# Point mutations in a minibinder against a VOC family protein

The target is a VOC family protein from Bacillales.

Target sequence: MQSQALHVIKNINCIYLPATNTEESAQWYMEHLGLELLRPVDANQAQLGIGSGQAIFLIRSQEPHNLNYTEIGGSEQCALTLEVQDLPSLYEKMKNAGAHVSDLEDNGSCGHNFFAYDPAGNKIDLWSGWPANN

Starting binder sequence: NEMARKLFRFFLMYLAELAQQGKRGNPSEADVAHAQRMIDEVKAEGDDEIVQAMKAILADFMQ

Here is the predicted structure of the unmutated complex.
Amino acid sequence: MQSQALHVIKNINCIYLPATNTEESAQWYMEHLGLELLRPVDANQAQLGIGSGQAIFLIRSQEPHNLNYTEIGGSEQCALTLEVQDLPSLYEKMKNAGAHVSDLEDNGSCGHNFFAYDPAGNKIDLWSGWPANN
Amino acid sequence: NEMARKLFRFFLMYLAELAQQGKRGNPSEADVAHAQRMIDEVKAEGDDEIVQAMKAILADFMQ
Repeated sequence: MQSQALHVIKNINCIYLPATNTEESAQWYMEHLGLELLRPVDANQAQLGIGSGQAIFLIRSQEPHNLNYTEIGGSEQCALTLEVQDLPSLYEKMKNAGAHVSDLEDNGSCGHNFFAYDPAGNKIDLWSGWPANN
Repeated sequence: NEMARKLFRFFLMYLAELAQQGKRGNPSEADVAHAQRMIDEVKAEGDDEIVQAMKAILADFMQ
């Protein structure tokens, strides 16, 4: 039973990520994460779908830029977590392709994750979802 | 401790998802057991301040 009619905000439709080179970044998401171009890549922007109505928009920045920040405890934090169907398989595929990835981490009851960095340096959290029995 | 902070953020996300399912004040036994395992894992990381915060938040969630 849905309660969405009771909320002012209906959806998070997309995230805008900076790109230094929009074509290069779009290719990275398509190649490594299997995202779908929603329109032809433009020099200044691209729109990539995940198959569920949400999208990642790439926006060309004037200077090299990313959305990473340092949280109050001093760690590098990202703006985006993506839940992955088969995280170990994606991890091995990306490592073998030479993508910039961290180690695959076992977080116990929080599942597994690793970080990937896109061509603009945006840190992307790639996450297994909640374990069923952990 | 960076790992403890990471696990704490996951814990908060987990409870937020339960709340969106209408389970605030009425989580299942399995939901509570899962949240408790997250607390135990942070305890193993040795961050007692975060453990105490998690326990208080879970107790509040269950009311």

All structures and binding outcomes described here are computed predictions, not experimental observations.

1. The starting binder is the first template, the best design so far on which each variant is built. With isoleucine in place of its Lys6 (helix 1) and histidine in place of its Arg37 (helix 2), it ranks worse. Lys6 forms a salt bridge with target Glu105 and hydrogen bonds with target Asn107 and Asn113, whereas Arg37 only grazes the surface. The variant cannot be placed reliably on the target, plausibly because isoleucine can make none of these polar bonds.

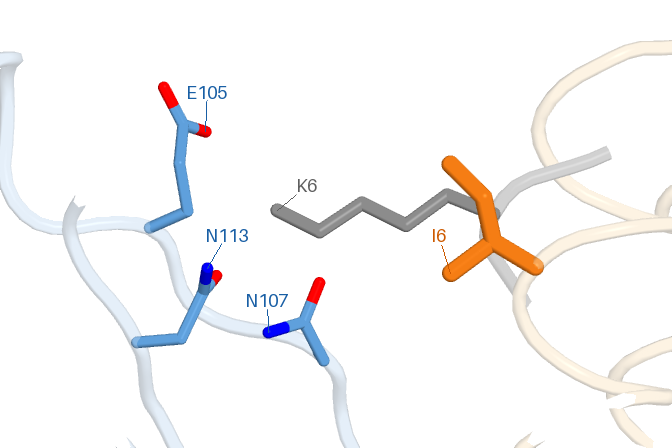
Isoleucine in place of binder Lys6 near target Glu105, Asn107 and Asn113, with the old side chain gray, the new one orange and target residues blue. Throughout, dashed lines are the polar contacts of just the one model drawn; only those that persist from model to model count as bonds in the text.

2. Aspartate in place of Glu2 (helix 1), with phenylalanine in place of Met38 (helix 2), is predicted to impair binding. In the template, Glu2 hydrogen-bonds to target Ser75, and Met38 lies against target Ser109, Cys110 and Trp130. A rigid ring may fit poorly where flexible methionine sits, but there is no dependable model of the new complex to show this.

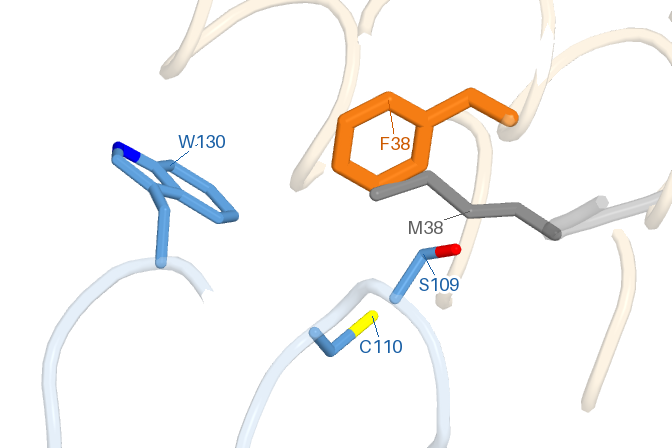
Phenylalanine in place of binder Met38, with target Ser109, Cys110 and Trp130.

3. A variant with methionine in place of Glu2 and valine in place of Glu41 (helix 2) ranks worse. Its position on the target is uncertain. Glu41 rests against target Gly108 and hydrogen-bonds to both the backbone and the side chain of target Ser109. The two nonpolar replacements presumably forfeit these bonds and the one to target Ser75.

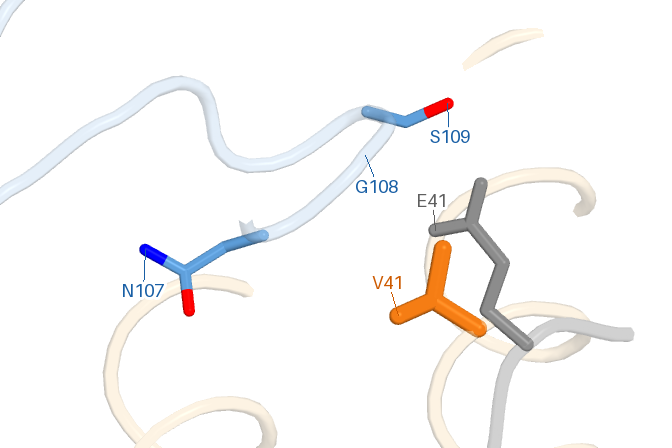
Valine in place of binder Glu41, beside target Asn107, Gly108 and Ser109.

4. With arginine in place of both Glu2 and Met13 (helix 1), the modelled interface improves greatly. Position 2 exchanges its hydrogen bond to target Ser75 for a salt bridge with target Glu105, so this acidic residue now pairs with binder Arg2 as well as Lys6. Arg13 keeps methionine's contact with target Trp127 but not its close contact with Trp130. Binder Leu7 and Phe10 also settle against target Asn107, while binder Met38 leaves target Ser109. The new charge pair is an appealing explanation, although neither mutation is tested alone. This variant becomes the template.

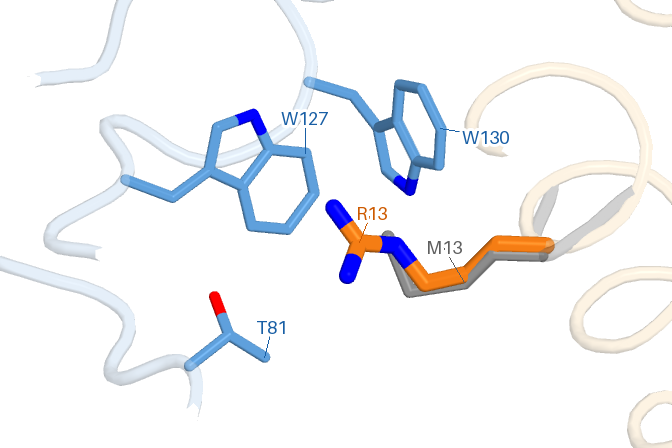
Arginine in place of binder Met13, with target Thr81, Trp127 and Trp130.

5. Tyrosine in place of Phe8 and serine in place of Arg9, both in helix 1, leave the ranking essentially unchanged. Neither ring at position 8 engages the target consistently, and serine gives up only a faint contact with target Glu71 and Gln77. Binder Lys6 gains packing against target Asn107, and binder Arg5 loses its hydrogen bond to target Ser75. Both mutated positions appear peripheral, and the template is retained.

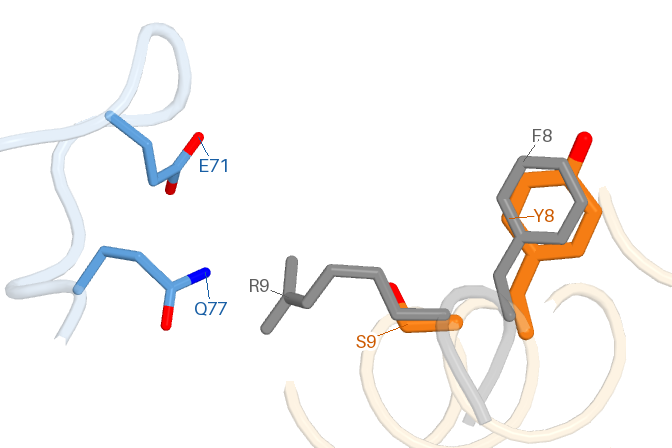
Serine in place of binder Arg9 and tyrosine in place of Phe8, with target Glu71 and Gln77.

6. Glutamate in place of Arg5 (helix 1), combined with lysine in place of Arg13, is predicted to destabilize the complex. Arg5 forms a salt bridge with target Glu71 and hydrogen bonds with target Ser75 and the Gly73 backbone. Glu5 makes no lasting contact, as might be expected of one acid facing another. Lys13 keeps the positive charge and lies against target Trp127 and Trp130, so the charge reversal is the likelier cause.

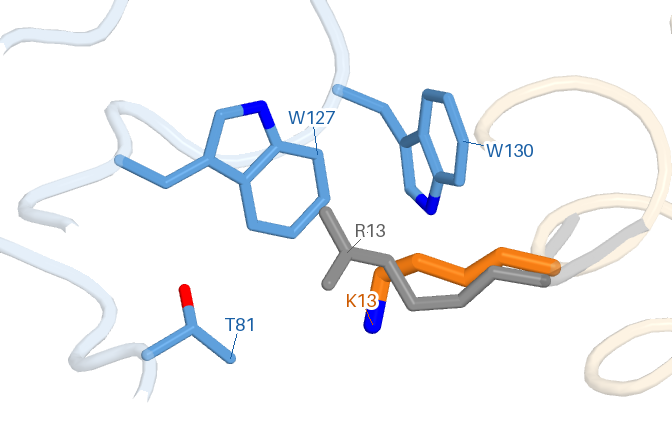
Lysine in place of binder Arg13, near target Thr81, Trp127 and Trp130.

7. With valine in place of Leu7 (helix 1) and histidine in place of Arg9, the modelled interface deteriorates. The shorter valine touches target Cys110 instead of Asn107, and His9 finds no regular partner. Binder Lys6 gains packing against target Asn107, but binder Arg5 loses its bonds to target Glu71 and Ser75. Since the Ser75 bond also disappears in variant 5, the lost salt bridge or the altered packing at position 7 may matter more.

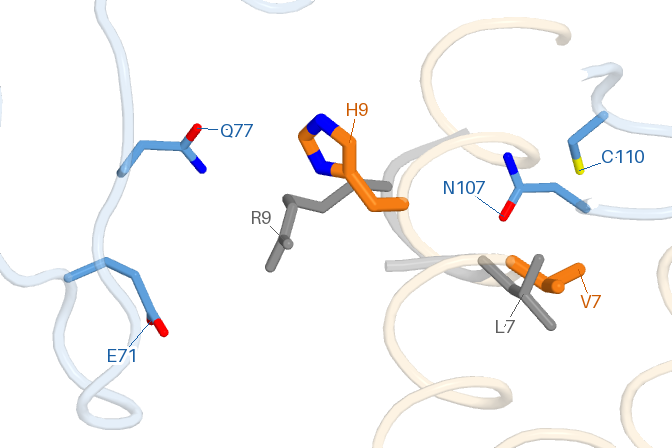
Valine in place of binder Leu7 and histidine in place of Arg9, with target Glu71, Gln77, Asn107 and Cys110.

8. A variant carrying phenylalanine in place of Glu17 (helix 1) and serine in place of Arg37 ranks far worse. Glu17 both touches and hydrogen-bonds to target Trp130, and phenylalanine preserves only the packing. Binder Ser37 gains a hydrogen bond to target Ser109, and binder Met38 regains contact with that serine, but these do not compensate. The result suggests that the tryptophan benefits from a polar partner as well as nonpolar cover.

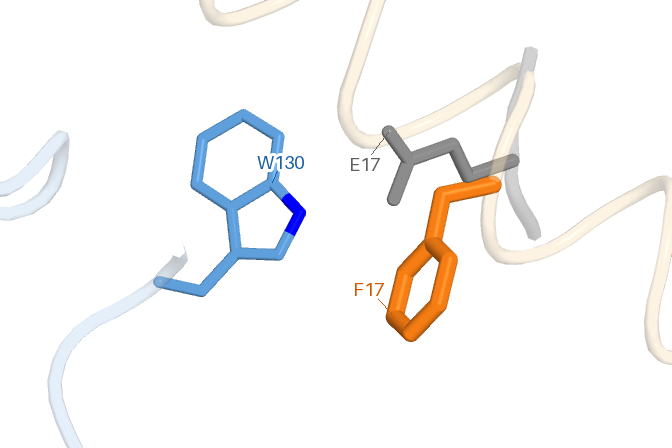
Phenylalanine in place of binder Glu17, next to target Trp130.

9. Leucine in place of His34 (helix 2), together with glycine in place of Arg37, is predicted to impair binding. His34 hydrogen-bonds to the backbone of target Ser109, whereas leucine can only lean against that residue. Position 37 remains marginal, and binder Met3 loses contact with target Glu105. The missing hydrogen bond may be responsible, though glycine also tends to loosen a helix.

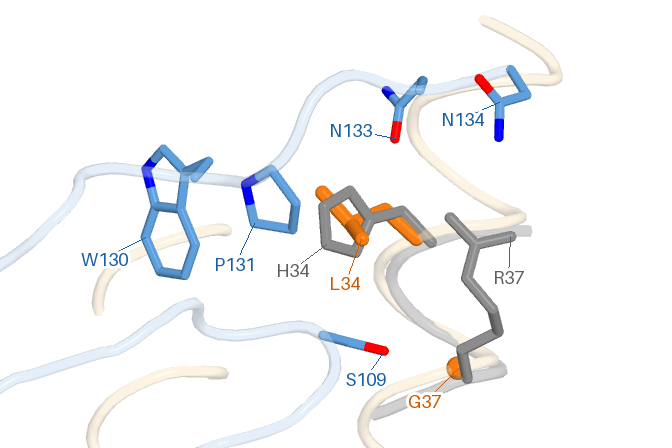
Leucine in place of binder His34 and glycine in place of Arg37, with target Ser109, Trp130, Pro131, Asn133 and Asn134.

10. Asparagine in place of Lys6 and threonine in place of Arg37 are predicted to destabilize the complex severely. No trustworthy binding arrangement emerges. Asparagine is short and neutral, so it cannot reproduce the salt bridge to target Glu105 and may not reach both target Asn107 and Asn113. Because Arg37 only skims the target in this template, the loss of lysine is the more probable cause.

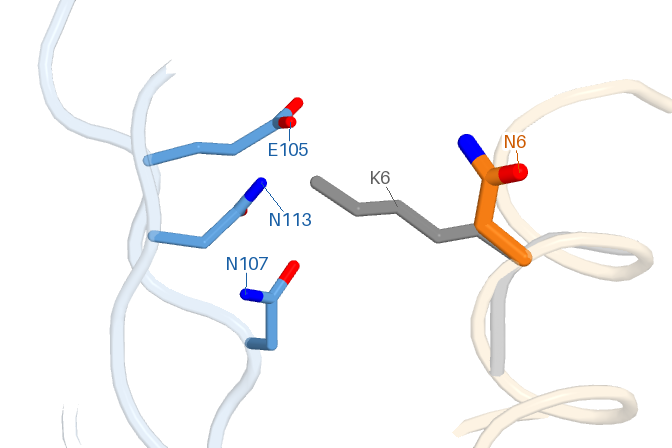
Asparagine in place of binder Lys6, overlaid on the template's pose, with target Glu105, Asn107 and Asn113.

11. With glutamine in place of both Arg13 and Glu41, the design ranks worse. Gln13 lies against target Trp130 rather than Trp127, and binder Leu7 loses contact with target Asn107. Gln41 retains the hydrogen bonds to target Ser109 and adds one to the backbone of target Asn107. Both mutations remove a charge, but the contacts do not clearly explain the decline.

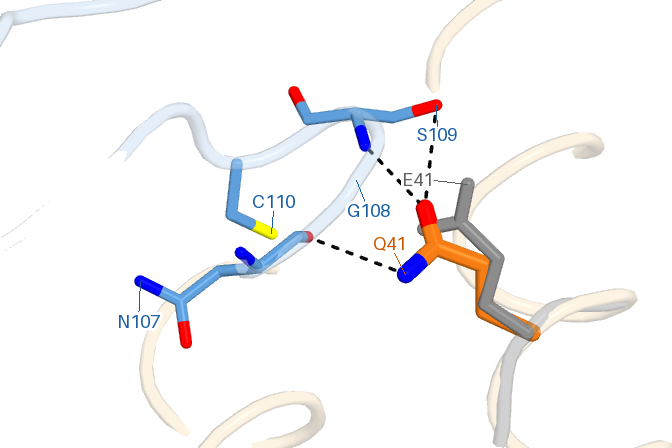
Glutamine in place of binder Glu41, with target Asn107, Gly108, Ser109 and Cys110.

12. Phenylalanine in place of Tyr14 (helix 1) and glutamine in place of Arg37 make no appreciable difference to predicted binding. Either ring at position 14 rests on target Trp130, which suggests that the hydroxyl is dispensable. Gln37 meets target Ser109 more closely than arginine does, without evident benefit. Neither mutation is carried forward.

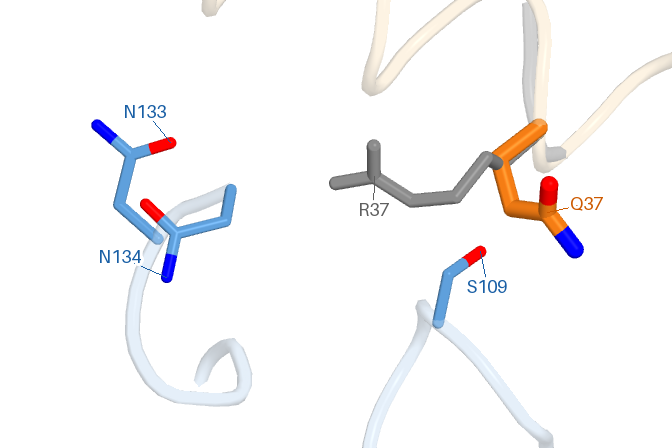
Glutamine in place of binder Arg37, near target Ser109, Asn133 and Asn134.

13. Tyrosine in place of Phe10 (helix 1), paired with isoleucine in place of Met38, is predicted to improve binding. Tyr10 sits among the same target residues as phenylalanine: Asn107, Cys110, Trp127 and Trp130. Ile38 keeps the contact with target Cys110 and gives up the one with Trp130. In this model, binder His34 touches target Trp130, and binder Arg37 hydrogen-bonds to the backbone of target Asn134. A hydroxyl-bearing ring may suit the partly polar, partly aromatic site, but the gain cannot be assigned to either mutation. This variant becomes the template.

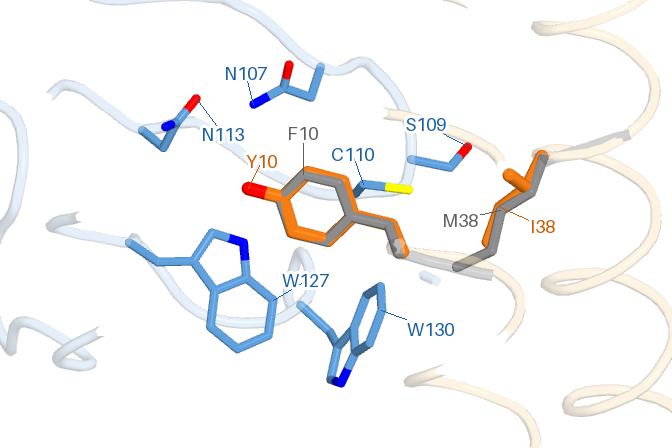
Tyrosine in place of binder Phe10 and isoleucine in place of Met38, with target Asn107, Cys110, Trp127 and Trp130.

14. With asparagine in place of Lys6 and histidine in place of Arg37, the modelled interface deteriorates sharply. Asn6 keeps a hydrogen bond to target Asn107 but loses the links to target Glu105 and Asn113. His37 no longer holds target Asn134, the binder shifts, and its His34 parts from target Trp130. As in variants 1 and 10, the result points to a need for a long, positive side chain at position 6, although position 37 changes each time too.

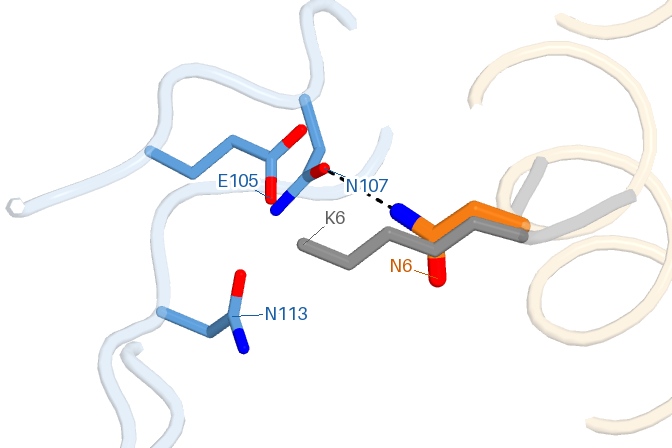
Asparagine in place of binder Lys6, beside target Glu105, Asn107 and Asn113.

15. The variant with phenylalanine in place of Arg13 and glutamate in place of Tyr14 ranks far worse. The prediction fails to settle on a binding mode. In the template, Arg13 only brushes target Thr81, Trp127 and Trp130, while Tyr14 lies against Trp130. Given that phenylalanine is tolerated at position 14, exchanging that ring for a carboxylate is a likely cause, though Phe13 may contribute.

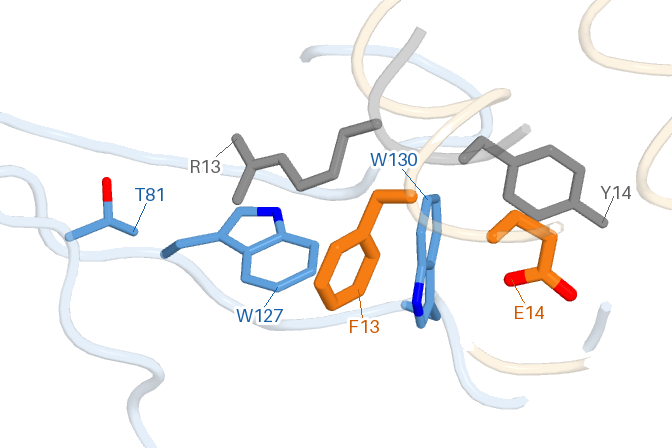
Phenylalanine in place of binder Arg13 and glutamate in place of Tyr14, with target Thr81, Trp127 and Trp130.

16. Asparagine in place of His34 and leucine in place of Arg37 are predicted to impair binding. Asn34 keeps neither the hydrogen bond to the backbone of target Ser109 nor the contact with target Trp130. Leu37 cannot hydrogen-bond to target Asn134, and binder Leu7 loses contact with target Cys110. Taken with variant 9, this suggests that position 34 needs both the reach and the polarity of histidine.

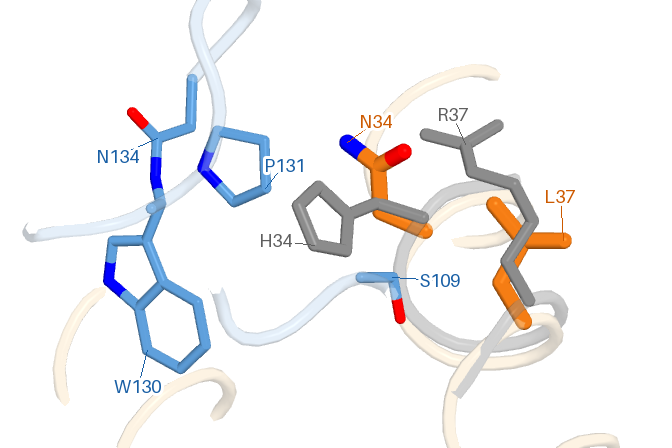
Asparagine in place of binder His34 and leucine in place of Arg37, with target Ser109, Trp130, Pro131 and Asn134.

17. Leucine in place of Lys6, along with proline in place of Tyr10, is predicted to destabilize the complex greatly. The binder's placement becomes unreliable. Leucine cannot supply lysine's bonds to target Glu105, Asn107 and Asn113. Proline removes the ring that meets target Trp127 and Trp130 and, lacking a backbone amide hydrogen, probably distorts helix 1 as well.

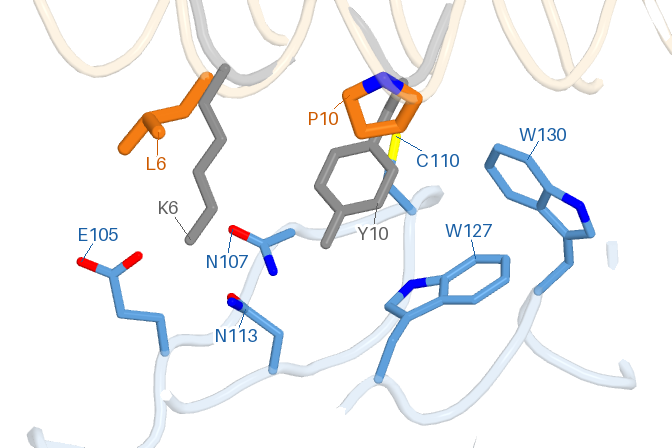
Proline in place of binder Tyr10 and leucine in place of Lys6, overlaid on the template's pose, with target Glu105, Asn107, Cys110, Asn113, Trp127 and Trp130.

18. With valine in place of Tyr10 and alanine in place of Ile38, the design ranks far worse. No well-defined complex is predicted. Tyr10 and Ile38 converge on target Cys110 from separate helices, and the tyrosine also reaches target Asn107, Trp127 and Trp130. Both replacements are nonpolar but much smaller, so they probably leave this site underfilled.

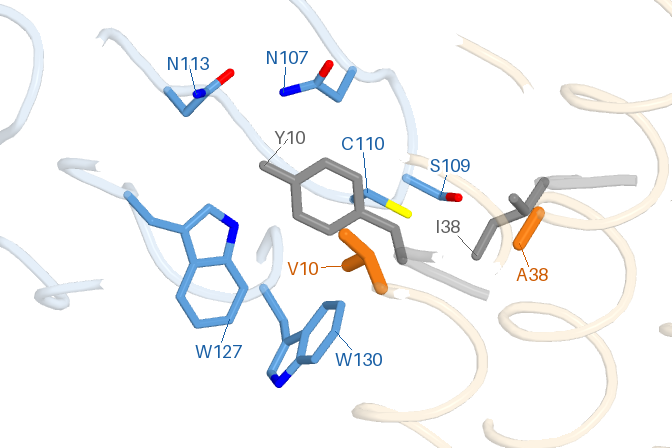
Valine in place of binder Tyr10 and alanine in place of Ile38, with target Asn107, Cys110, Trp127 and Trp130.

The best design overall is variant 13, which carries arginine in place of Glu2 and Met13, tyrosine in place of Phe10 and isoleucine in place of Met38. It ranks far better than the starting binder, and its interface is predicted with confidence.

Final binder sequence: NRMARKLFRYFLRYLAELAQQGKRGNPSEADVAHAQRIIDEVKAEGDDEIVQAMKAILADFMQ

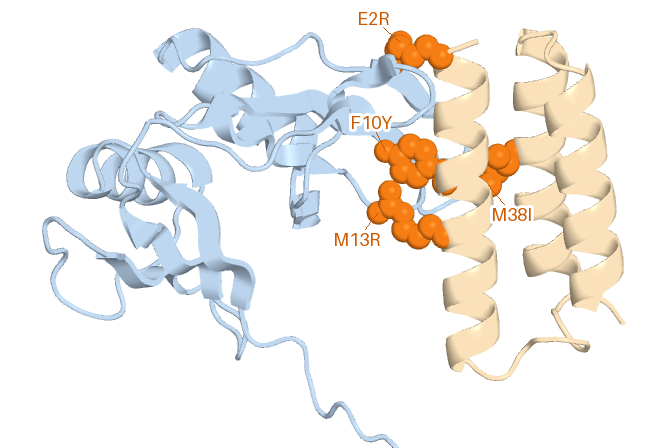
The whole final complex, with the target pale blue, the binder pale orange and the side chains that differ from the start as orange spheres.

The predictions favor a binder whose first helix offers positive charge to target Glu105, through arginine at position 2 and lysine at position 6, with the lysine also bonding to target Asn107 and Asn113. They favor a large aromatic ring at position 10 against target Cys110, Trp127 and Trp130, flanked by binder Leu7 and a medium-sized aliphatic residue at position 38. Target Trp130 is best served by tyrosine or phenylalanine at position 14 and a hydrogen-bonding glutamate at position 17. From the second helix, His34 and Glu41 hold target Ser109 through hydrogen bonds. Arginine is the preferred residue tried at positions 5 and 13, although neither is a main contact in the final model, while positions 8, 9 and 37 tolerate at least some change.

Because the mutations come in pairs, these assignments remain inferences. On that basis, the predictions disfavor a neutral residue at position 6, an acid at position 5 or 14, a small residue or proline at position 10, and a much larger or smaller one at position 38. They also disfavor nonpolar replacements for the hydrogen-bonding side chains at positions 17, 34 and 41.